# Nanobody mutations against a DUF4242 domain-containing protein

The target was a DUF4242 domain-containing protein from a Chloroflexota bacterium.

Target sequence: MNYYLAEMKLRVDAGSDLSWIRQVLDAACRRVDGASPGLKILSAVHIPDDGRLSCIVTAAGREDVQRLFDIALLPSARVLEVVDV

Starting nanobody, numbered sequentially along the chain: DVQLVESGGGLVHPGGSLRLSCAASGRTSSIQAMGWFRQAPGKDREFVAAIIVSIDFTYYADSVQGRFTISRDNDKNSVYLQMNSLKPEDTAVYYCAADVSRGFFSPSGDYDYWGRGTQVTVSS

Backbone model:
Amino acid sequence: MNYYLAEMKLRVDAGSDLSWIRQVLDAACRRVDGASPGLKILSAVHIPDDGRLSCIVTAAGREDVQRLFDIALLPSARVLEVVDV
Amino acid sequence: DVQLVESGGGLVHPGGSLRLSCAASGRTSSIQAMGWFRQAPGKDREFVAAIIVSIDFTYYADSVQGRFTISRDNDKNSVYLQMNSLKPEDTAVYYCAADVSRGFFSPSGDYDYWGRGTQVTVSS
């Protein structure tokens, strides 16, 4: 399993409840669990000043991470392989 | 194109229940999400509940969490809103909405198609 940083633009209205973002990501992970074993969201943060969502994800490959965001109906993400330090 | 028709509205006493239905017709295979919204007289339309079809993800406004349940029927291109423990504050016209856009979807965001609405009145 590899570590990925996924970043995307995600503007939200001020004061909006953002809990749906983690919930939809978790639902998408459960949906693909059999096809993409080990796909997990380790952390997800929204950066309001930049209007961006940043996630650390474990997955077998970059394409698994993109597919996860596609089925969750989230914006296209820039996905970079990273190492844990 | 997609047409949406709501039904099941009516008058109910506080604490009662109603089940709303939304039947979709037309190019329904392109629907990736459906939702319910409501609008009370003199107020802005507000989000109630949504479902993402491919992953059966459901999301609710805080004001209805635990009282309302959105679901869908795989065989009939219909979504439902089971409304329990109804309060006078739930009185509104309820609208069904569908999203067919590829890419980003926010549950409380813009939807592509809308029904005409069905009235729900919660009164003593």

All structures and effects on binding were computed rather than measured, with each outcome reflecting how a prediction model judged the interface.

## CDR1 and the target's Leu73

Trial 1 made Gln32→Lys in CDR1, and predicted affinity decreased against the starting design, which remained the reference. Gln32 had rested against the target's Leu73, whereas the mutant could not be placed reliably. A positive charge may have been unwelcome beside that hydrophobic side chain.

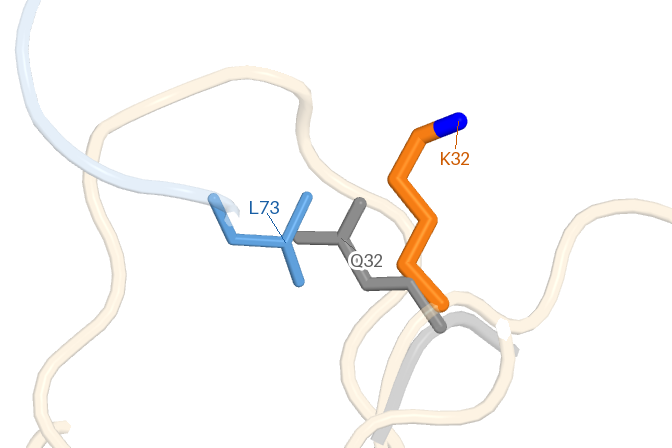
Gln32→Lys beside the target's Leu73, with the old side chain gray, the new one orange and the target blue. Throughout, dashed lines are the polar contacts of just the one model drawn; the discussion ignores those that don't recur across predictions.

## CDR2 and CDR3 around the target's Trp20 and Leu73

Trial 2 combined Tyr59→Arg in CDR2 with Phe104→Gln and Ser106→Thr in CDR3, and the modelled interface improved. Tyr59 had hydrogen-bonded to the target's Asp17; arginine formed a salt bridge with it, bonded to its backbone and kept the contact with target Trp20. Phe104 had touched the target's Leu10, Trp20, Leu74 and Pro75, of which glutamine retained only Pro75, while Thr106 lay against Trp20 as serine had. The charge pair was a plausible contributor, but no mutation was isolated. All three entered the new reference.

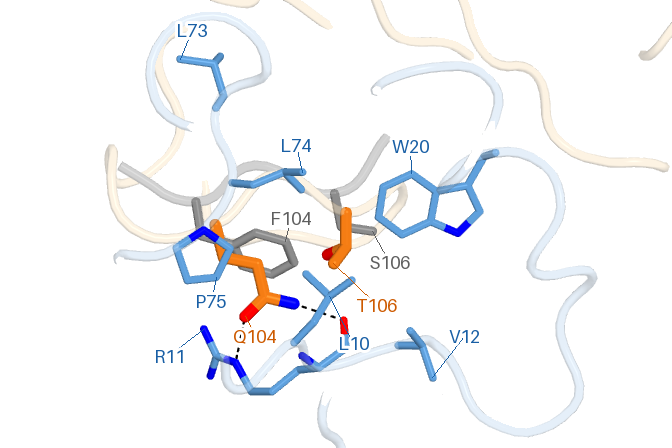
Phe104→Gln and Ser106→Thr among target residues including Leu10, Trp20 and Pro75.

In trial 3, Phe57→Ile in CDR2 with Arg102→Thr and Gly103→Tyr in CDR3 made the modelled interaction much weaker. Phe57 had covered Trp20, Gln23, Val24 and Ala27 on a target helix, while the other two positions had no stable contact. No dependable pose emerged, so loss of the broad ring or of glycine's flexibility could only be suspected. The mutations were dropped.

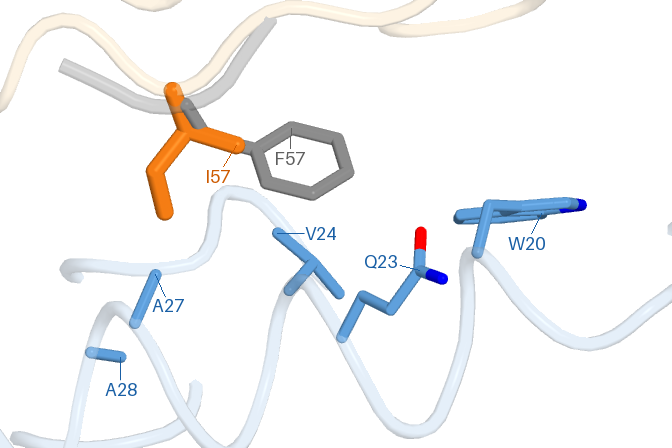
Phe57→Ile laid onto the earlier pose, near the target's Trp20, Gln23, Val24 and Ala27.

Trial 4 introduced Ile55→Val in CDR2 with Phe105→Val and Pro107→Ala in CDR3, and was far inferior by the score. In the reference, which was retained, Ile55 met the target's Ala28 and Arg31, Phe105 met its Trp20 and Leu73, and Pro107 met Trp20. Phe105 also shared a backbone hydrogen bond with Leu73. The variant's placement was uncertain; shrinking three nonpolar side chains together probably removed too much packing surface.

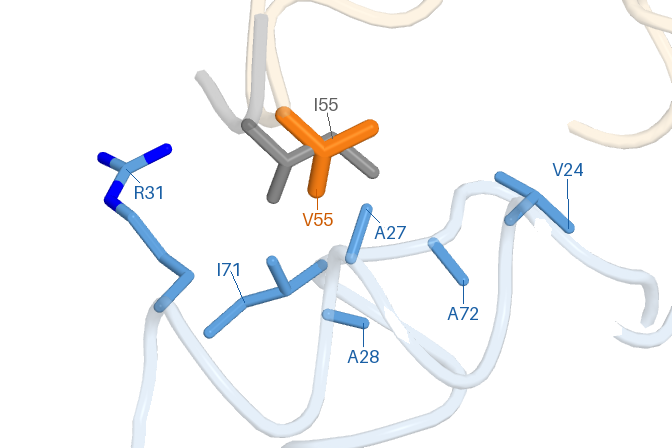
Ile55→Val near the target's Ala28, Arg31 and Ile71.

Trial 5, Ile52→Val in CDR2, left predicted affinity about the same. Both side chains reached the target's Leu73, suggesting that isoleucine's extra carbon added little. The reference kept Ile52.

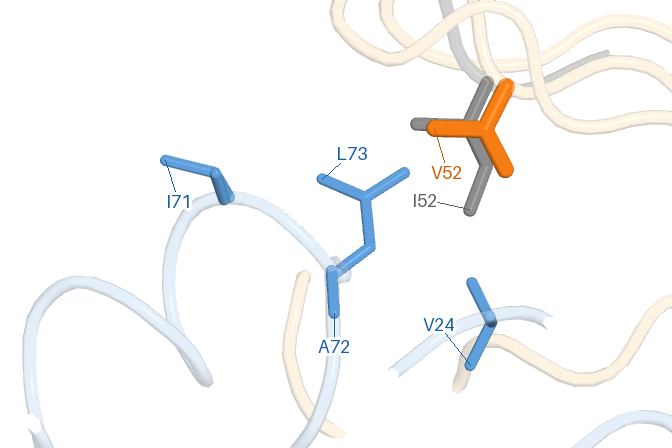
Ile52→Val with the target's Val24, Ile71, Ala72 and Leu73.

With Asp99→Tyr in CDR3, trial 6 was predicted to bind more tightly and became the reference. Neither residue touched the target consistently. Elsewhere, Ile55 gained contact with target Ile71 and Phe105 lost contact with target Trp20. These shifts did not clearly explain the gain, which may have come through the shape or charge of the loop.

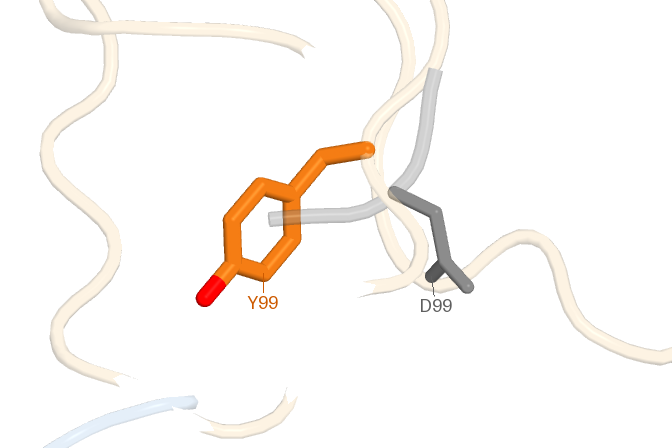
Asp99→Tyr, with no target residue near enough to be drawn.

Trial 7 made the reversion Arg59→Tyr, and the modelled interaction was about as strong as before. Arginine had by now been pairing with the target's Asp17 and hydrogen-bonding to its Ser19 and Gln23. Tyrosine kept only the packing against target Trp20, which Pro107 no longer reached. The polar contacts seemed dispensable in this background, though Arg59 stayed in the reference.

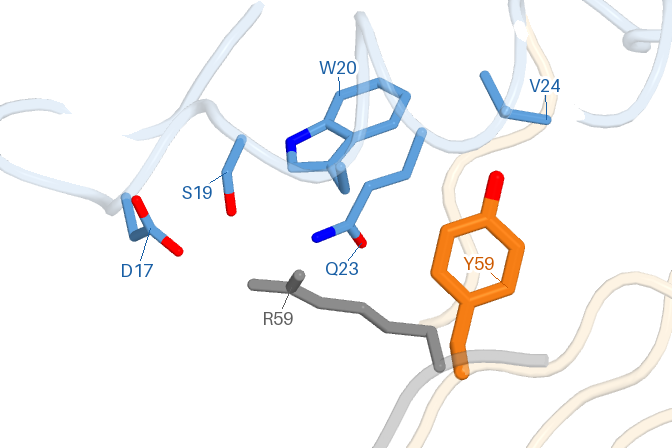
Arg59→Tyr facing the target's Asp17, Ser19, Trp20 and Gln23.

## The target's helices and neighbouring loops

Trial 8 brought together Gln32→Val, Ile52→Val and Ile55→Val, and predicted affinity decreased sharply. Val32 and Val52 still touched the target's Leu73. Val55 held on to target Ala28 and Ile71 but exchanged Arg31 for Ala27, and Phe57 gained target Trp20. Such modest changes did not account for so large a loss. Ile52→Val had been neutral alone, which cast suspicion on the other mutations or on the combination. None was kept.

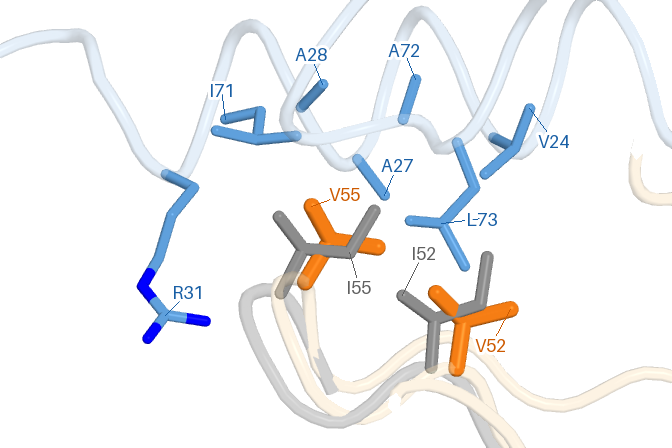
Ile55→Val and Ile52→Val near the target's Ala27, Ala28, Arg31, Ile71 and Leu73.

In trial 9, Gln32→Val came with Ser54→Trp and Ile55→Asn in CDR2, and the modelled interface deteriorated greatly. Ser54 had hydrogen-bonded through its backbone to the target's Arg31, and also to the backbone of target Ile71, next to the patch covered by Ile55. The variant had no trustworthy pose and was set aside. Crowding by tryptophan and a polar amide on a largely nonpolar patch were both possible causes.

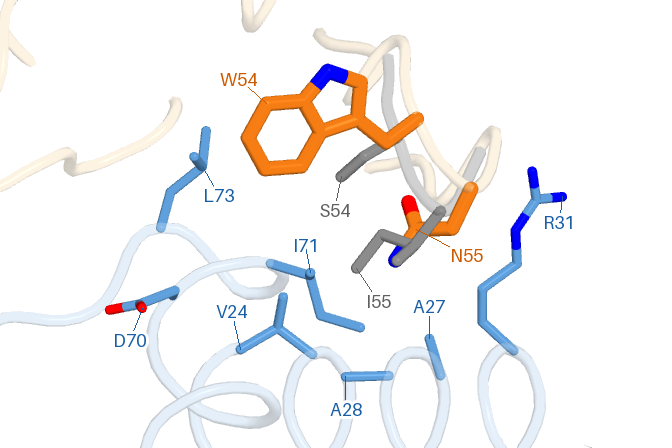
Ile55→Asn and Ser54→Trp laid onto the earlier pose, by the target's Ala28, Arg31 and Ile71.

Trial 10, carrying Ile52→Trp, Phe57→Asn and Gln104→Ile, was predicted to bind far more weakly. Ile52 had touched the target's Leu73, and Phe57 its Gln23, Val24 and Ala27. Gln104 had lain against target Leu10, Arg11 and Pro75, with a hydrogen bond to the Arg11 backbone that an isoleucine side chain could not supply. As in trial 3, a variant lacking Phe57 found no reliable placement, although the blame could not be divided. The reference stood.

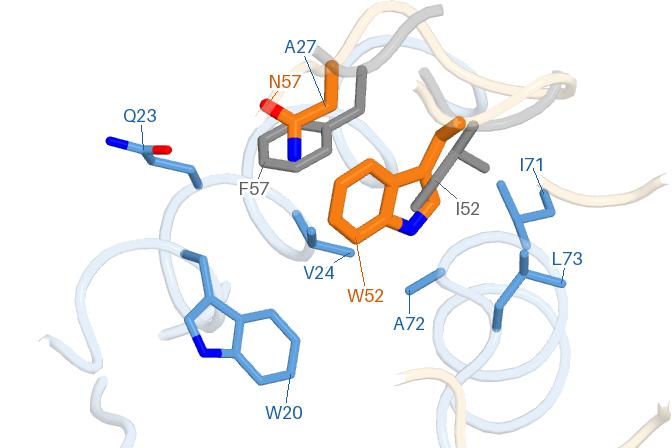
Ile52→Trp and Phe57→Asn with the target's Gln23, Val24, Ala27 and Leu73.

Trial 11 made Gln32→Met and was level by the score, so Gln32 remained. Methionine, uncharged and similar in length, leaned on the target's Leu73 just as glutamine had. The amide was apparently unnecessary there.

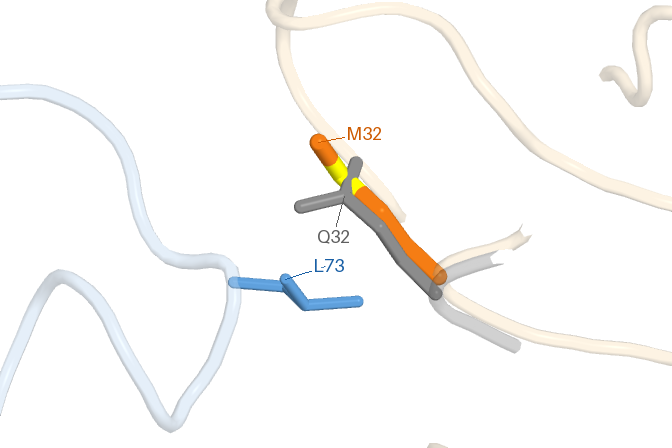
Gln32→Met next to the target's Leu73.

## The surface between the target's Trp20 and Ala72

Thr106→Trp, in trial 12, produced no appreciable change in predicted affinity. Threonine had touched only the target's Trp20; tryptophan added its Val24 and Leu74, plus hydrogen bonds to the backbone of its Ala72 and Leu73. Tyr99 also reached Leu73, but Arg59 lost its salt bridge and hydrogen bonds. Gains and losses may have cancelled, and the reference kept Thr106.

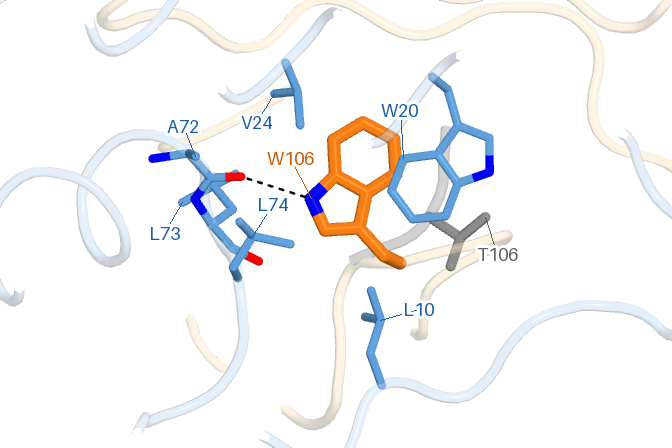
Thr106→Trp among the target's Trp20, Val24, Ala72, Leu73 and Leu74.

Trial 13 made Ser101→Gly in CDR3, and the modelled interaction got stronger. Position 101 had no lasting target contact in either form. However, Tyr99 now reached target Leu73, Gln104 left target Pro75, and framework Asp62 came close to the like-charged target Asp17. These mixed changes offered no clear explanation, though glycine's backbone freedom may have let the loop settle better. This design became the reference.

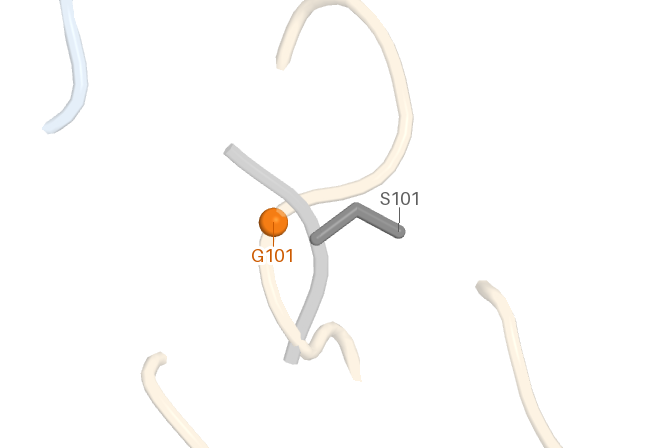
Ser101→Gly, with no target residue within drawing distance.

Trial 14 tested Ile52→Trp alone, and the modelled interface held steady. The indole kept the contact with target Leu73, extended to Trp20, Val24 and Ala72, and hydrogen-bonded to the Ala72 backbone. Meanwhile, Ser54 lost its bond to target Ile71. The site evidently had room for a large ring without rewarding it, and Ile52 was retained.

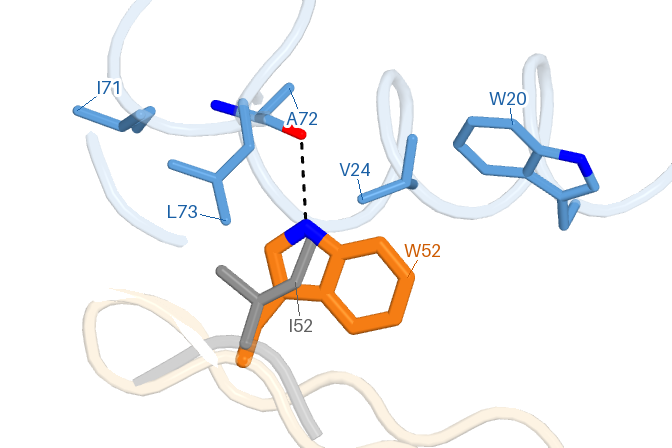
Ile52→Trp amid the target's Trp20, Val24, Ala72 and Leu73.

## The target's Asp17 and Leu73 loops

Trial 15 repeated Arg59→Tyr on the current reference, and predicted affinity decreased steeply. Tyrosine again kept the target's Trp20 while giving up its Asp17, Ser19 and Gln23, and Asp62 moved away from Asp17. The same polar contacts had been lost harmlessly in trial 7, so they alone could not explain the result. The two backgrounds differed only at position 101, suggesting that arginine's value depended on CDR3. Arg59 stayed.

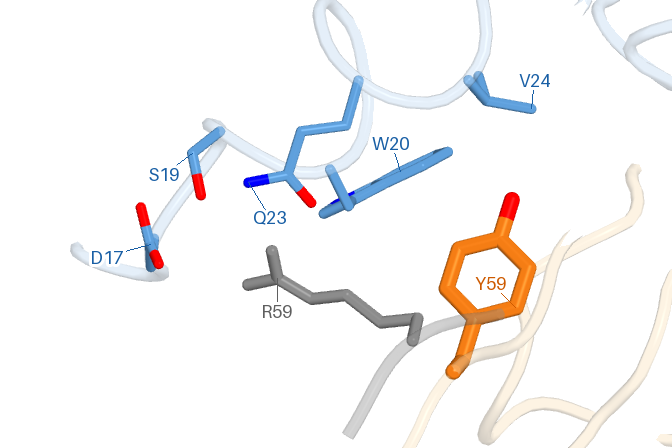
Arg59→Tyr alongside the target's Asp17, Ser19, Trp20 and Gln23.

Trial 16, Tyr99→Ile, was far inferior by the score and was discarded. Isoleucine lacked tyrosine's contact with target Leu73, and both Ser54 and Ile55 lost target Ile71. Gln104 regained target Pro75 and Phe105 its backbone bond to Leu73, without rescuing the design. Since tyrosine had also outperformed aspartate, its reach or aromatic shape probably mattered beyond simply removing a charge.

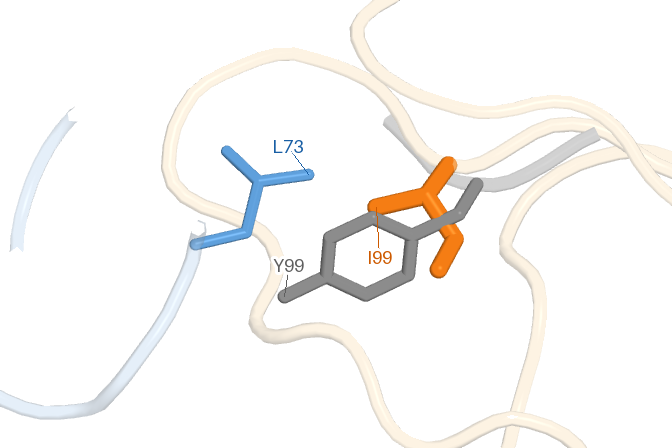
Tyr99→Ile near the target's Leu73.

Trial 17 combined Tyr99→Arg, Thr106→Glu and Pro107→Ile, and the modelled interaction got much weaker. Arg99 hydrogen-bonded to the backbone of target Leu73 in place of tyrosine's packing. Thr106 and Pro107 had both rested on target Trp20, but Glu106 only grazed it and Ile107 merely brushed target Arg11. Arg102 gained a salt bridge to target Asp70, while Arg59 lost its own, and Ser54 and Phe57 lost target Ile71 and Ala27, respectively. The new polar contacts apparently could not repay these losses, and the reference was unchanged.

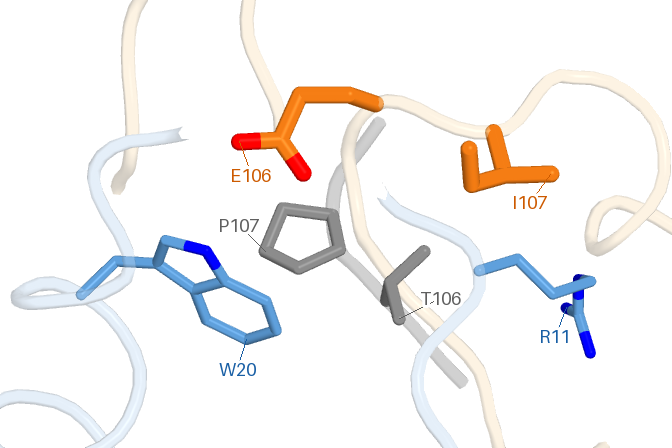
Thr106→Glu and Pro107→Ile by the target's Arg11 and Trp20, with the old binder laid onto the new pose.

## The whole interface

The best design came from trial 13 and carried Tyr59→Arg, Asp99→Tyr, Ser101→Gly, Phe104→Gln and Ser106→Thr. It was predicted to bind far more tightly than the start, with a confidently modelled interface.

Final sequence: DVQLVESGGGLVHPGGSLRLSCAASGRTSSIQAMGWFRQAPGKDREFVAAIIVSIDFTRYADSVQGRFTISRDNDKNSVYLQMNSLKPEDTAVYYCAAYVGRGQFTPSGDYDYWGRGTQVTVSS

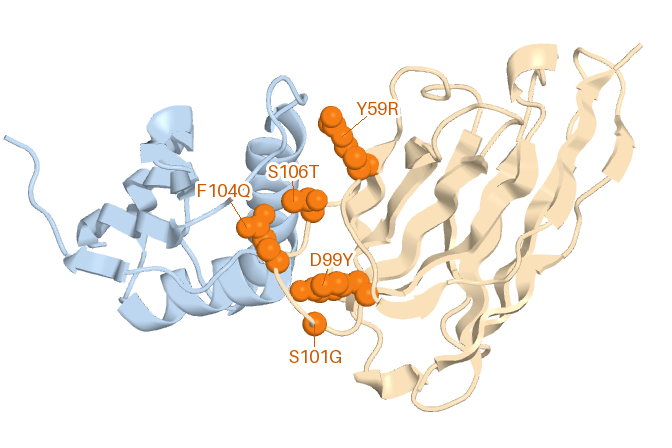
The final complex, with the target pale blue, the binder pale orange and the mutated side chains as orange spheres.

The predictions favored a binder that covered the target's nonpolar surface: Phe57 along its Gln23, Val24 and Ala27; Ile55 against its Ala28, Arg31 and Ile71; Thr106 and Pro107 on its Trp20; and aromatic Tyr99 and Phe105 on its Leu73. Small Ser54 and polar Gln104 added hydrogen bonds, although positions 54, 55, 57, 104, 105 and 107 were only ever changed in groups.

Single mutations gave the clearest support to tyrosine at 99, glycine at 101 and, once that glycine was present, arginine at 59 opposite the target's Asp17. Position 32 accepted glutamine or methionine, and positions 52 and 106 tolerated tryptophan without benefit. The predictions argued against lysine at 32, aspartate or isoleucine at 99, and combinations that made the packing residues smaller or more polar.